The target is a DUF504 domain-containing protein from Thermoprotei, possibly a single domain of it.

Target sequence: MTRKTILGILKEIRYSQVKNKYRIYIKDRMISQGVKVISGEEIAGITQLDQILLVDGTIIPVHRVLRIEADGKVLIDRSTSPGRR

Starting antibody Fv: VH: QVQLVQSGAEVKKPGASVKVSCKASGYTFTKYEIQWVRQAPGQGLEWMGEISPKYGNTEYTENFKDRVTMTRDTSTSTVYMELSSLRSEDTAVYYCARERRGIGGDPRLDVWGQGTLVTVSS VL: DIQMTQSPSSLSASVGDRVTITCGASENIYNLLNWYQQKPGKAPKLLIYGADNLEDGVPSRFSGSGSGTDFTLTISSLQPEDFATYYCQNVYRTKSTFGQGTKVEIK

In silico complex, binder last:
Amino acid sequence: MTRKTILGILKEIRYSQVKNKYRIYIKDRMISQGVKVISGEEIAGITQLDQILLVDGTIIPVHRVLRIEADGKVLIDRSTSPGRR
Amino acid sequence: QVQLVQSGAEVKKPGASVKVSCKASGYTFTKYEIQWVRQAPGQGLEWMGEISPKYGNTEYTENFKDRVTMTRDTSTSTVYMELSSLRSEDTAVYYCARERRGIGGDPRLDVWGQGTLVTVSS
Amino acid sequence: DIQMTQSPSSLSASVGDRVTITCGASENIYNLLNWYQQKPGKAPKLLIYGADNLEDGVPSRFSGSGSGTDFTLTISSLQPEDFATYYCQNVYRTKSTFGQGTKVEIK
Repeated sequence: MTRKTILGILKEIRYSQVKNKYRIYIKDRMISQGVKVISGEEIAGITQLDQILLVDGTIIPVHRVLRIEADGKVLIDRSTSPGRR
Repeated sequence: QVQLVQSGAEVKKPGASVKVSCKASGYTFTKYEIQWVRQAPGQGLEWMGEISPKYGNTEYTENFKDRVTMTRDTSTSTVYMELSSLRSEDTAVYYCARERRGIGGDPRLDVWGQGTLVTVSS
Repeated sequence: DIQMTQSPSSLSASVGDRVTITCGASENIYNLLNWYQQKPGKAPKLLIYGADNLEDGVPSRFSGSGSGTDFTLTISSLQPEDFATYYCQNVYRTKSTFGQGTKVEIK
């Protein structure tokens, strides 16, 4: 049995009819304790290099995803699971 | 000028329901979430829930999920919060607020309605 | 749920004083903390977002600092219009939580 992955969840968001139910928390590479929050509506796609393409053209590596919520429920939270790739 | 304008004060008896309106203007109504926050007399702020104007989906805190219903009407740019089975402890000012977020954004309640006093008394 | 604890609950200060208010989170919320000002009979007003970003139109005497679990709001030189109640807000989760408030009163 395969557990849901960040990539699997991001693919679900891409095809969701209610994209804004997703809140994606992303570590900001410019600020060590910085986190940005984006809506599932801001995801334009997933690149072949496992990167998130945003609607403004920004590209974010998947490993910067810290947490994903859908309708207030936590799908993934990596704040307590350090060192994973 | 971005504005949220709420319906006027209400006086209700225990067991009744109240429906507060929040009309948005000055921005694209479907672009941002609307949250509801209440404040009992002399007390702090209590988050109740949110609604997406675009999709109509909602999220409520556990304290209210069985008694609150949030809806919206995109044709009038208005959200509604209905609280049922009112008790005296539901006496409070009820605020709607716009959650600003987006690419590169930090989530925050940048625009608030003026508040609606709901008084529950026998 | 993430609990937010403000300190002090109230304080008395004079015009021109430097005022500091603290907000502690029960778990790491990174920089996802906002500060609001509320005057009697008025809706809250956003001051600071993301721990240290000043909202447009807010005077520069207001500043925020901190990350993780410990946050501070500073008013460098208190003005008559700054007598109000201040709230912090955690936004690390969809369900947000507010601190209990800090009332700043005239001495």

The site spans strands and neighbouring helices and loops, mixing hydrophobic target residues (Y25, V35, V37) with charged ones (R23, E41, R67, E69). Structures and binding outcomes here all come from computation, not experiment. Numbering is sequential along each chain, not by an antibody scheme. Each step changes the running best and is compared with it.

Step 1 makes light-chain N28T and T94R. The asparagine grazes target Q33, while the threonine lies against target R23 and hydrogen-bonds to E69. The predicted effect is strongly unfavorable, and the starting design stays. No reliable pose emerges, so contacts cannot explain the loss.

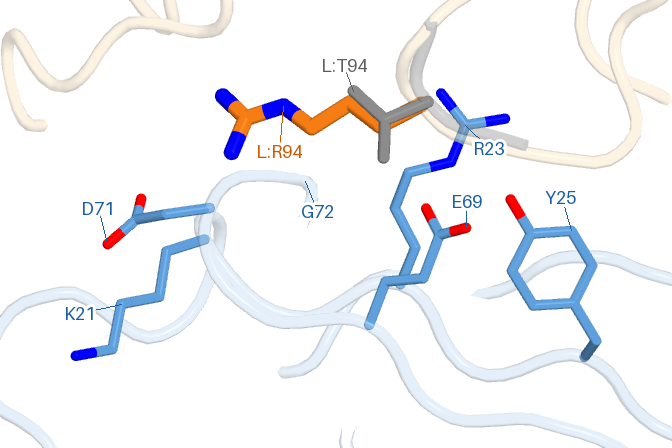
Light-chain T94R laid onto the earlier pose near target R23 and E69, with the old side chain gray, the new one orange and target residues blue. Each close-up shows one of several predicted models, with close polar atoms joined by dashes; only those that persist from model to model count as bonds in the text.

Step 2 pairs heavy-chain E33T with light-chain N31W. The glutamate hydrogen-bonds to target N20; the asparagine touches target G34 and bonds to the backbone of Q33 and V35. A large impairment is predicted, and the pair is dropped. The complex cannot be placed with confidence. Tryptophan may be too bulky so near the target backbone.

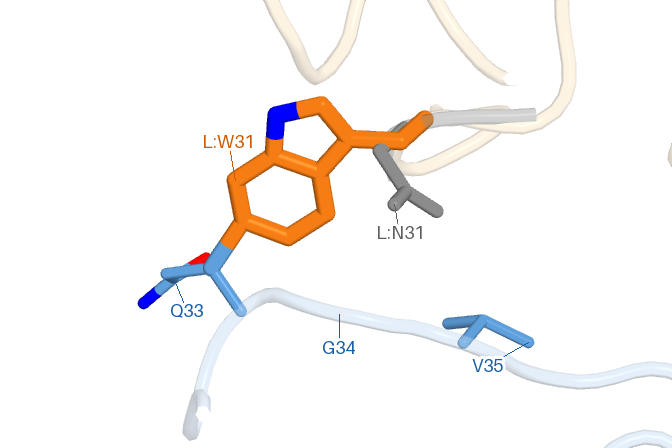
Light-chain N31W beside target Q33, G34 and V35.

Step 3 makes heavy-chain P107N and light-chain Y30N. The proline rests on target V37, the tyrosine on target Q33, V35, L66 and S79. Predicted affinity goes down sharply, and neither change is kept. There is no dependable pose, but small polar side chains plausibly suit this largely hydrophobic surface poorly.

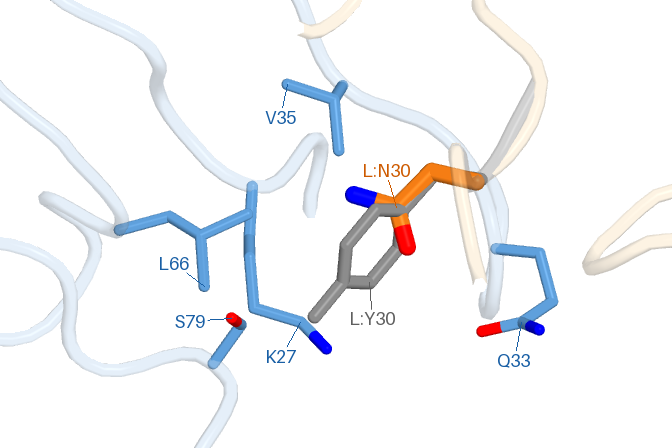
Light-chain Y30N laid onto the earlier pose near target V35, L66 and S79.

Step 4 makes heavy-chain P107L and light-chain R93T. The proline touches target V37, and the arginine presses against the similarly charged target R67. The prediction is favorable, and this becomes the running best. Leucine still covers target V37, while threonine only skims the surface. Target R23 trades its heavy-chain E99 and R101 contacts for a hydrogen bond to the light-chain V91 backbone, and light-chain Y92 gains one to target R67. Relief of charge repulsion is a likely reason, though leucine may contribute.

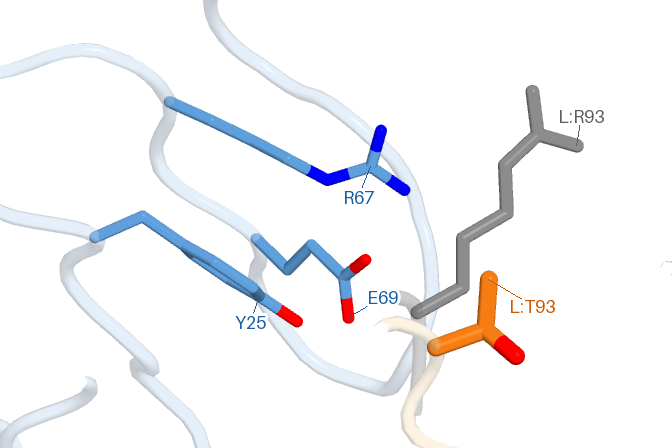
Light-chain R93T near target Y25, R67 and E69.

Step 5 makes heavy-chain E33I and E59F. The first glutamate hydrogen-bonds to target N20, and the second now just brushes target D71 and G72. The computed result is a probable improvement, and both changes join the running best. Isoleucine scarcely reaches target N20, but phenylalanine settles against D71 and G72. Removing an acid near target D71 while adding packing may explain the gain, although neither change is tested alone.

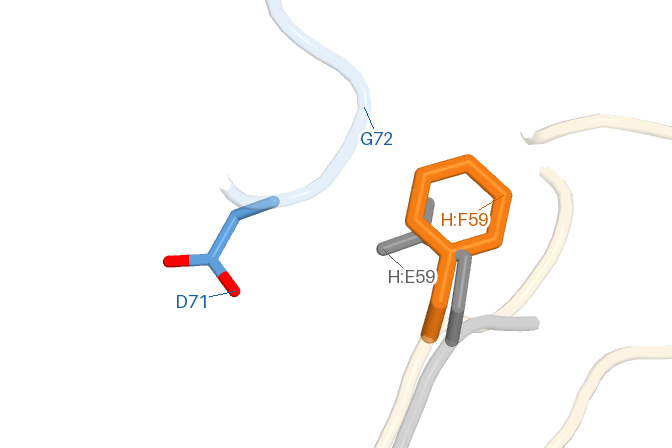
Heavy-chain E59F beside target D71 and G72.

Step 6 combines heavy-chain Y55W and light-chain V91G. The tyrosine sits against target V18, N20 and E41, and the valine's backbone bonds to target R23. Modelled affinity goes down steeply, so the running best stands. Tryptophan retains only target V18, and glycine loses the backbone bond. The larger ring probably fits poorly, and glycine may loosen light-chain CDR3, where neighbouring hydrogen bonds also disappear.

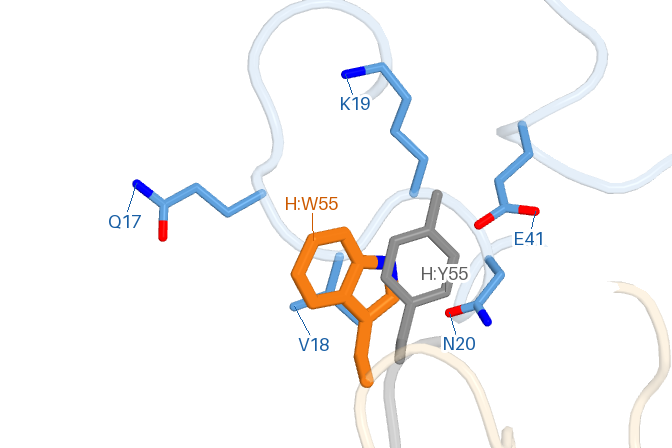
Heavy-chain Y55W near target V18, N20 and E41.

Step 7 makes heavy-chain I103F and light-chain Y92F. The isoleucine contacts target E42, L54 and D56; the tyrosine packs against and hydrogen-bonds to target Y25 and R67. Essentially no effect is predicted, and the pair is not adopted. Heavy-chain F103 shifts to target I26, K36, I38 and I60, keeping a backbone bond to E42. Light-chain F92 loses only the bond to target R67, suggesting that the ring matters more than the hydroxyl.

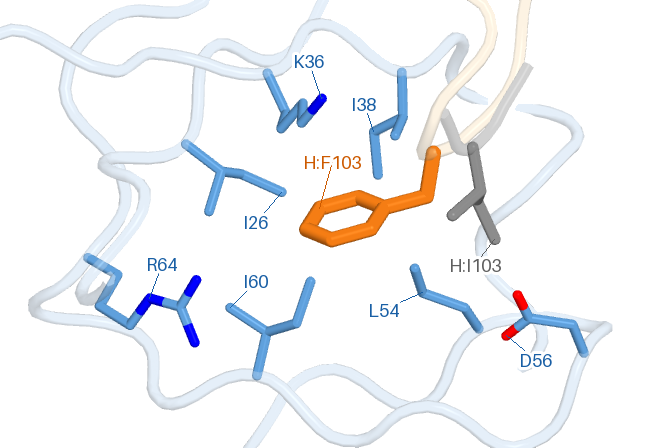
Heavy-chain I103F among target I26, K36, I38, L54 and I60.

Step 8 makes heavy-chain I33E and light-chain K95P. The isoleucine grazes target N20, and the lysine has no lasting target contact. A severe impairment is predicted, and both are discarded. No trustworthy pose results. Since earlier designs dock with this glutamate, suspicion falls on proline distorting light-chain CDR3.

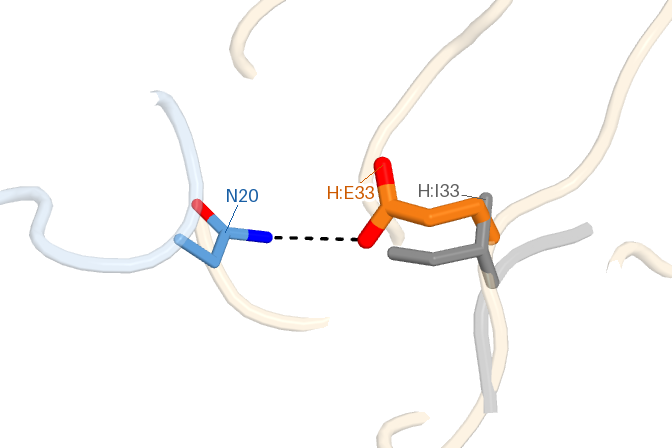
Heavy-chain I33E beside target N20.

Step 9 makes heavy-chain I33Q and F59S. The isoleucine lightly touches target N20, while the phenylalanine covers target D71 and G72. Expected affinity goes down, leaving the running best in place. Glutamine hydrogen-bonds to target N20, but serine makes no consistent contact. The new bond apparently does not repay the lost packing.

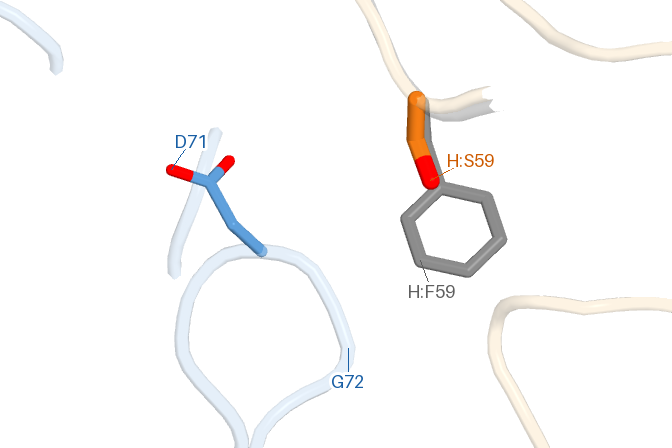
Heavy-chain F59S near target D71 and G72.

Step 10 pairs heavy-chain F59Y with light-chain Y92R. The old rings lie against target D71 and G72, and target Y25 and R67, respectively. The prediction is very unfavorable, and the pair is set aside. Heavy-chain Y59 preserves its contacts. Light-chain R92 forms a salt bridge with target D77 but gives up the ring's packing and brings positive charge near target R67, which probably costs more.

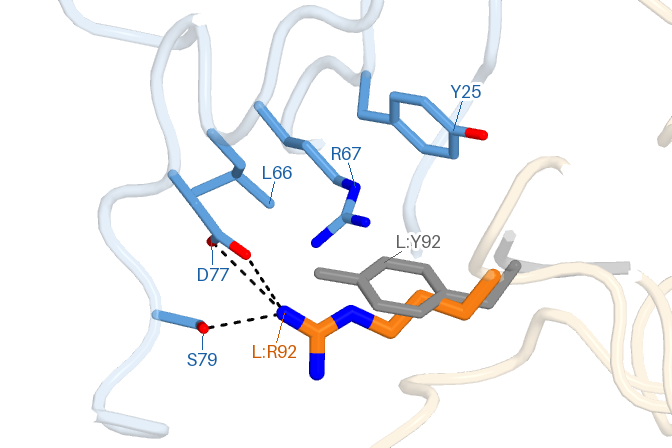
Light-chain Y92R near target Y25, R67 and D77.

Step 11 pairs heavy-chain F59Y with light-chain T94W. The phenylalanine covers target D71 and G72; the threonine now hydrogen-bonds to target R23 and E69 and touches G72. The computed result is a probable wash, so nothing is carried forward. Tyrosine keeps target G72, and tryptophan spreads over target K21, R23, E69 and G72. That packing, with new salt bridges from heavy-chain E50 and E99 to target R23, may offset the lost hydrogen bonds.

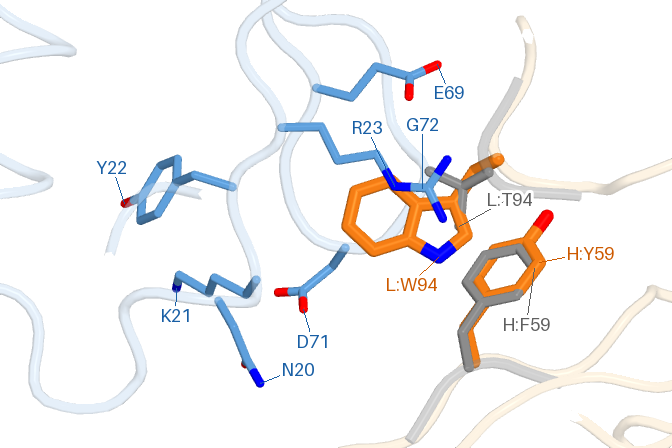
Light-chain T94W and heavy-chain F59Y near target K21, R23, E69 and G72.

Step 12 makes light-chain Y30L and T94N. The tyrosine spans target V35, L66 and S79, and the threonine bonds to target R23 and E69. Predicted affinity goes far down, and the running best is unchanged. Leucine reaches only target V35; asparagine holds target R23 and G72 but loses E69. Either loss could matter, and little is gained in exchange.

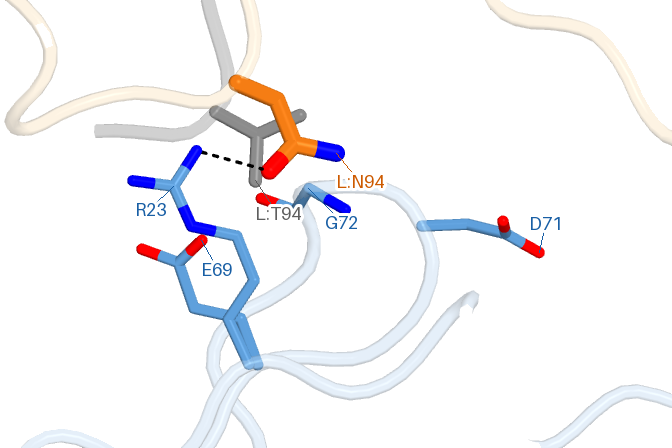
Light-chain T94N near target R23, E69 and G72.

Step 13 makes heavy-chain Y55L and G102S. The tyrosine contacts target V18, N20 and E41, while the glycine skims target V37 and E42. The modelled effect is unfavorable, and neither is kept. Serine adds no firm contact, and leucine, like tryptophan before it, retains only target V18. Tyrosine seems better shaped for this partly polar patch.

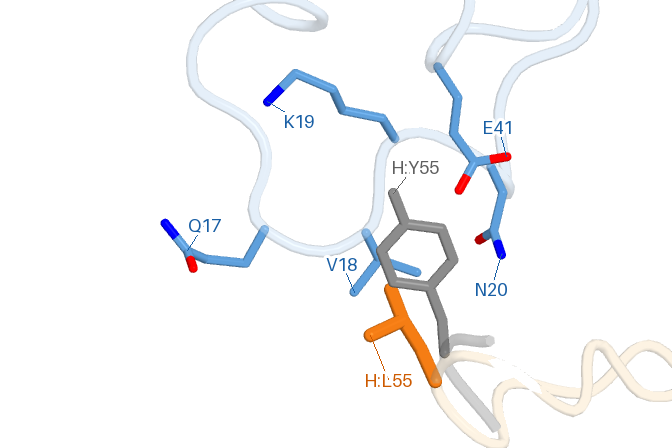
Heavy-chain Y55L near target V18, N20 and E41.

Step 14 combines heavy-chain N57H and light-chain T93Y. The asparagine touches target V18 and hydrogen-bonds to N20; the threonine's backbone bonds to target R23. An impairment is predicted, and the pair is dropped. Histidine exchanges target N20 for K21 and D71, while tyrosine keeps the backbone bond and leans on target R67. These added contacts do not readily explain the decline.

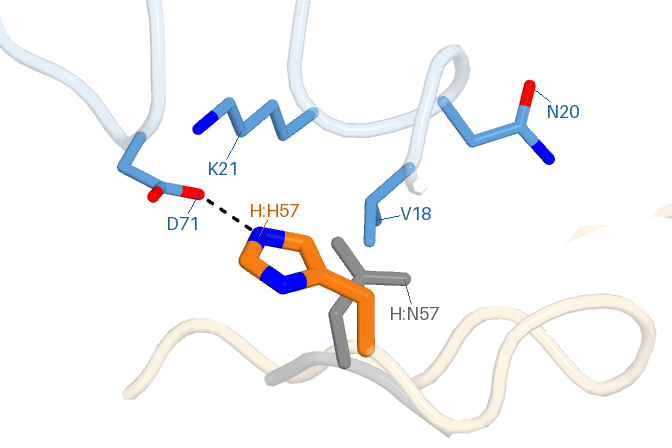
Heavy-chain N57H among target V18, N20, K21 and D71.

Step 15 makes light-chain Y30G and Y92N. The first ring covers target V35, L66 and S79, the second target Y25 and R67. Computed affinity goes down sharply, and the running best stands. Glycine merely brushes target Q33, and asparagine hydrogen-bonds to target Y25 and R67 without packing against them. Polar bonds apparently cannot replace the aromatic surface.

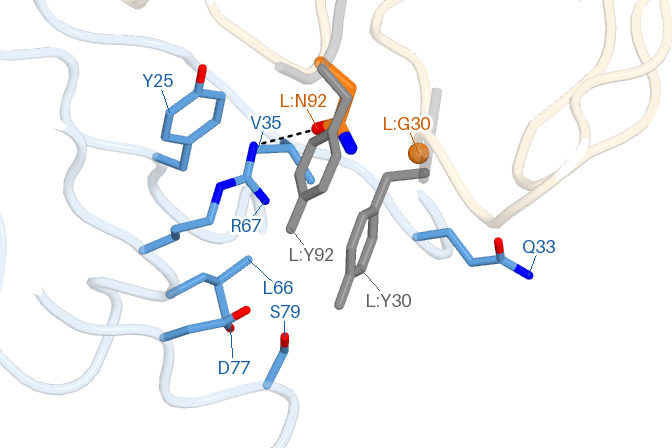
Light-chain Y92N and Y30G near target Y25, V35, L66 and R67.

Step 16 makes light-chain T93R and T94F. Both threonines hydrogen-bond to target R23, and the second also to target E69. The predicted effect is unfavorable, and neither change is adopted. Phenylalanine trades side-chain hydrogen bonds for packing against target R23, E69, D71 and G72, while arginine returns beside target R67. Because step 11 tolerates a ring at light-chain position 94, renewed repulsion is the likelier cause.

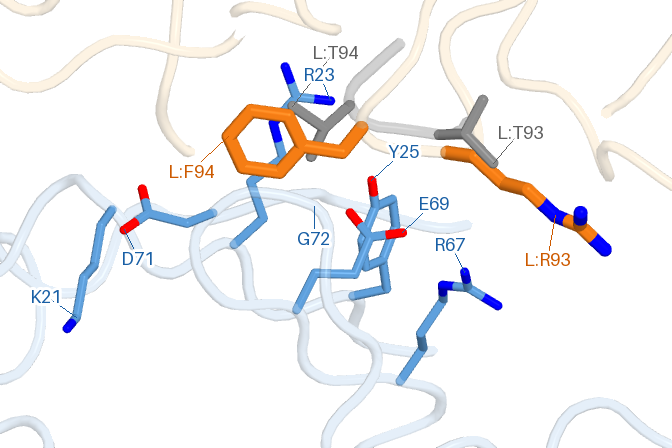
Light-chain T94F and T93R near target R23, R67, E69 and G72.

The overall best is the design from step 5, carrying heavy-chain E33I, E59F and P107L with light-chain R93T. It is predicted to bind far better than the start.

Final sequence: VH: QVQLVQSGAEVKKPGASVKVSCKASGYTFTKYIIQWVRQAPGQGLEWMGEISPKYGNTFYTENFKDRVTMTRDTSTSTVYMELSSLRSEDTAVYYCARERRGIGGDLRLDVWGQGTLVTVSS VL: DIQMTQSPSSLSASVGDRVTITCGASENIYNLLNWYQQKPGKAPKLLIYGADNLEDGVPSRFSGSGSGTDFTLTISSLQPEDFATYYCQNVYTTKSTFGQGTKVEIK

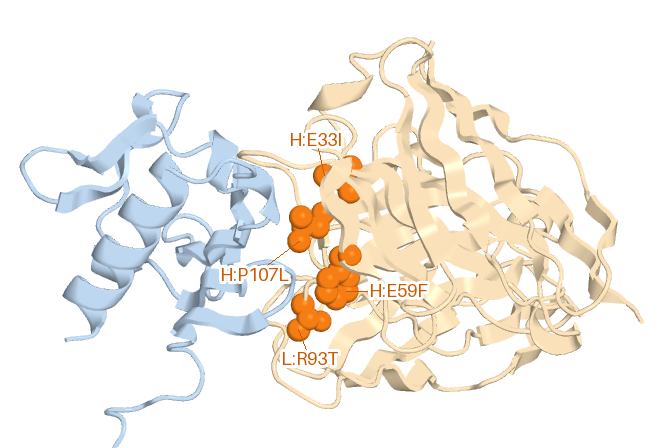
The final complex, with the target pale blue, the binder pale orange and side chains that differ from the start as orange spheres.

For this target, the predictions favor an interface carried by well-fitted aromatic rings: light-chain Y30 over target V35 and L66, light-chain Y92 against target Y25 and R67, heavy-chain Y55 across target V18, N20 and E41, and heavy-chain F59 on target D71 and G72. Phenylalanine or tyrosine appears acceptable at light-chain 92 and heavy-chain 59. Around these, the favored design has hydrophobic residues at heavy-chain 33, 103 and 107, a small neutral one at light-chain 93, and light-chain N31 bonding to the target backbone. Light-chain 94 accepts either threonine's hydrogen bonds or tryptophan's broad packing.

The predictions disfavor arginine at light-chain 92 or 93 beside target R67, smaller nonaromatic replacements for the rings, and tryptophan at heavy-chain 55. Since all changes come in pairs, each single-position preference remains an inference.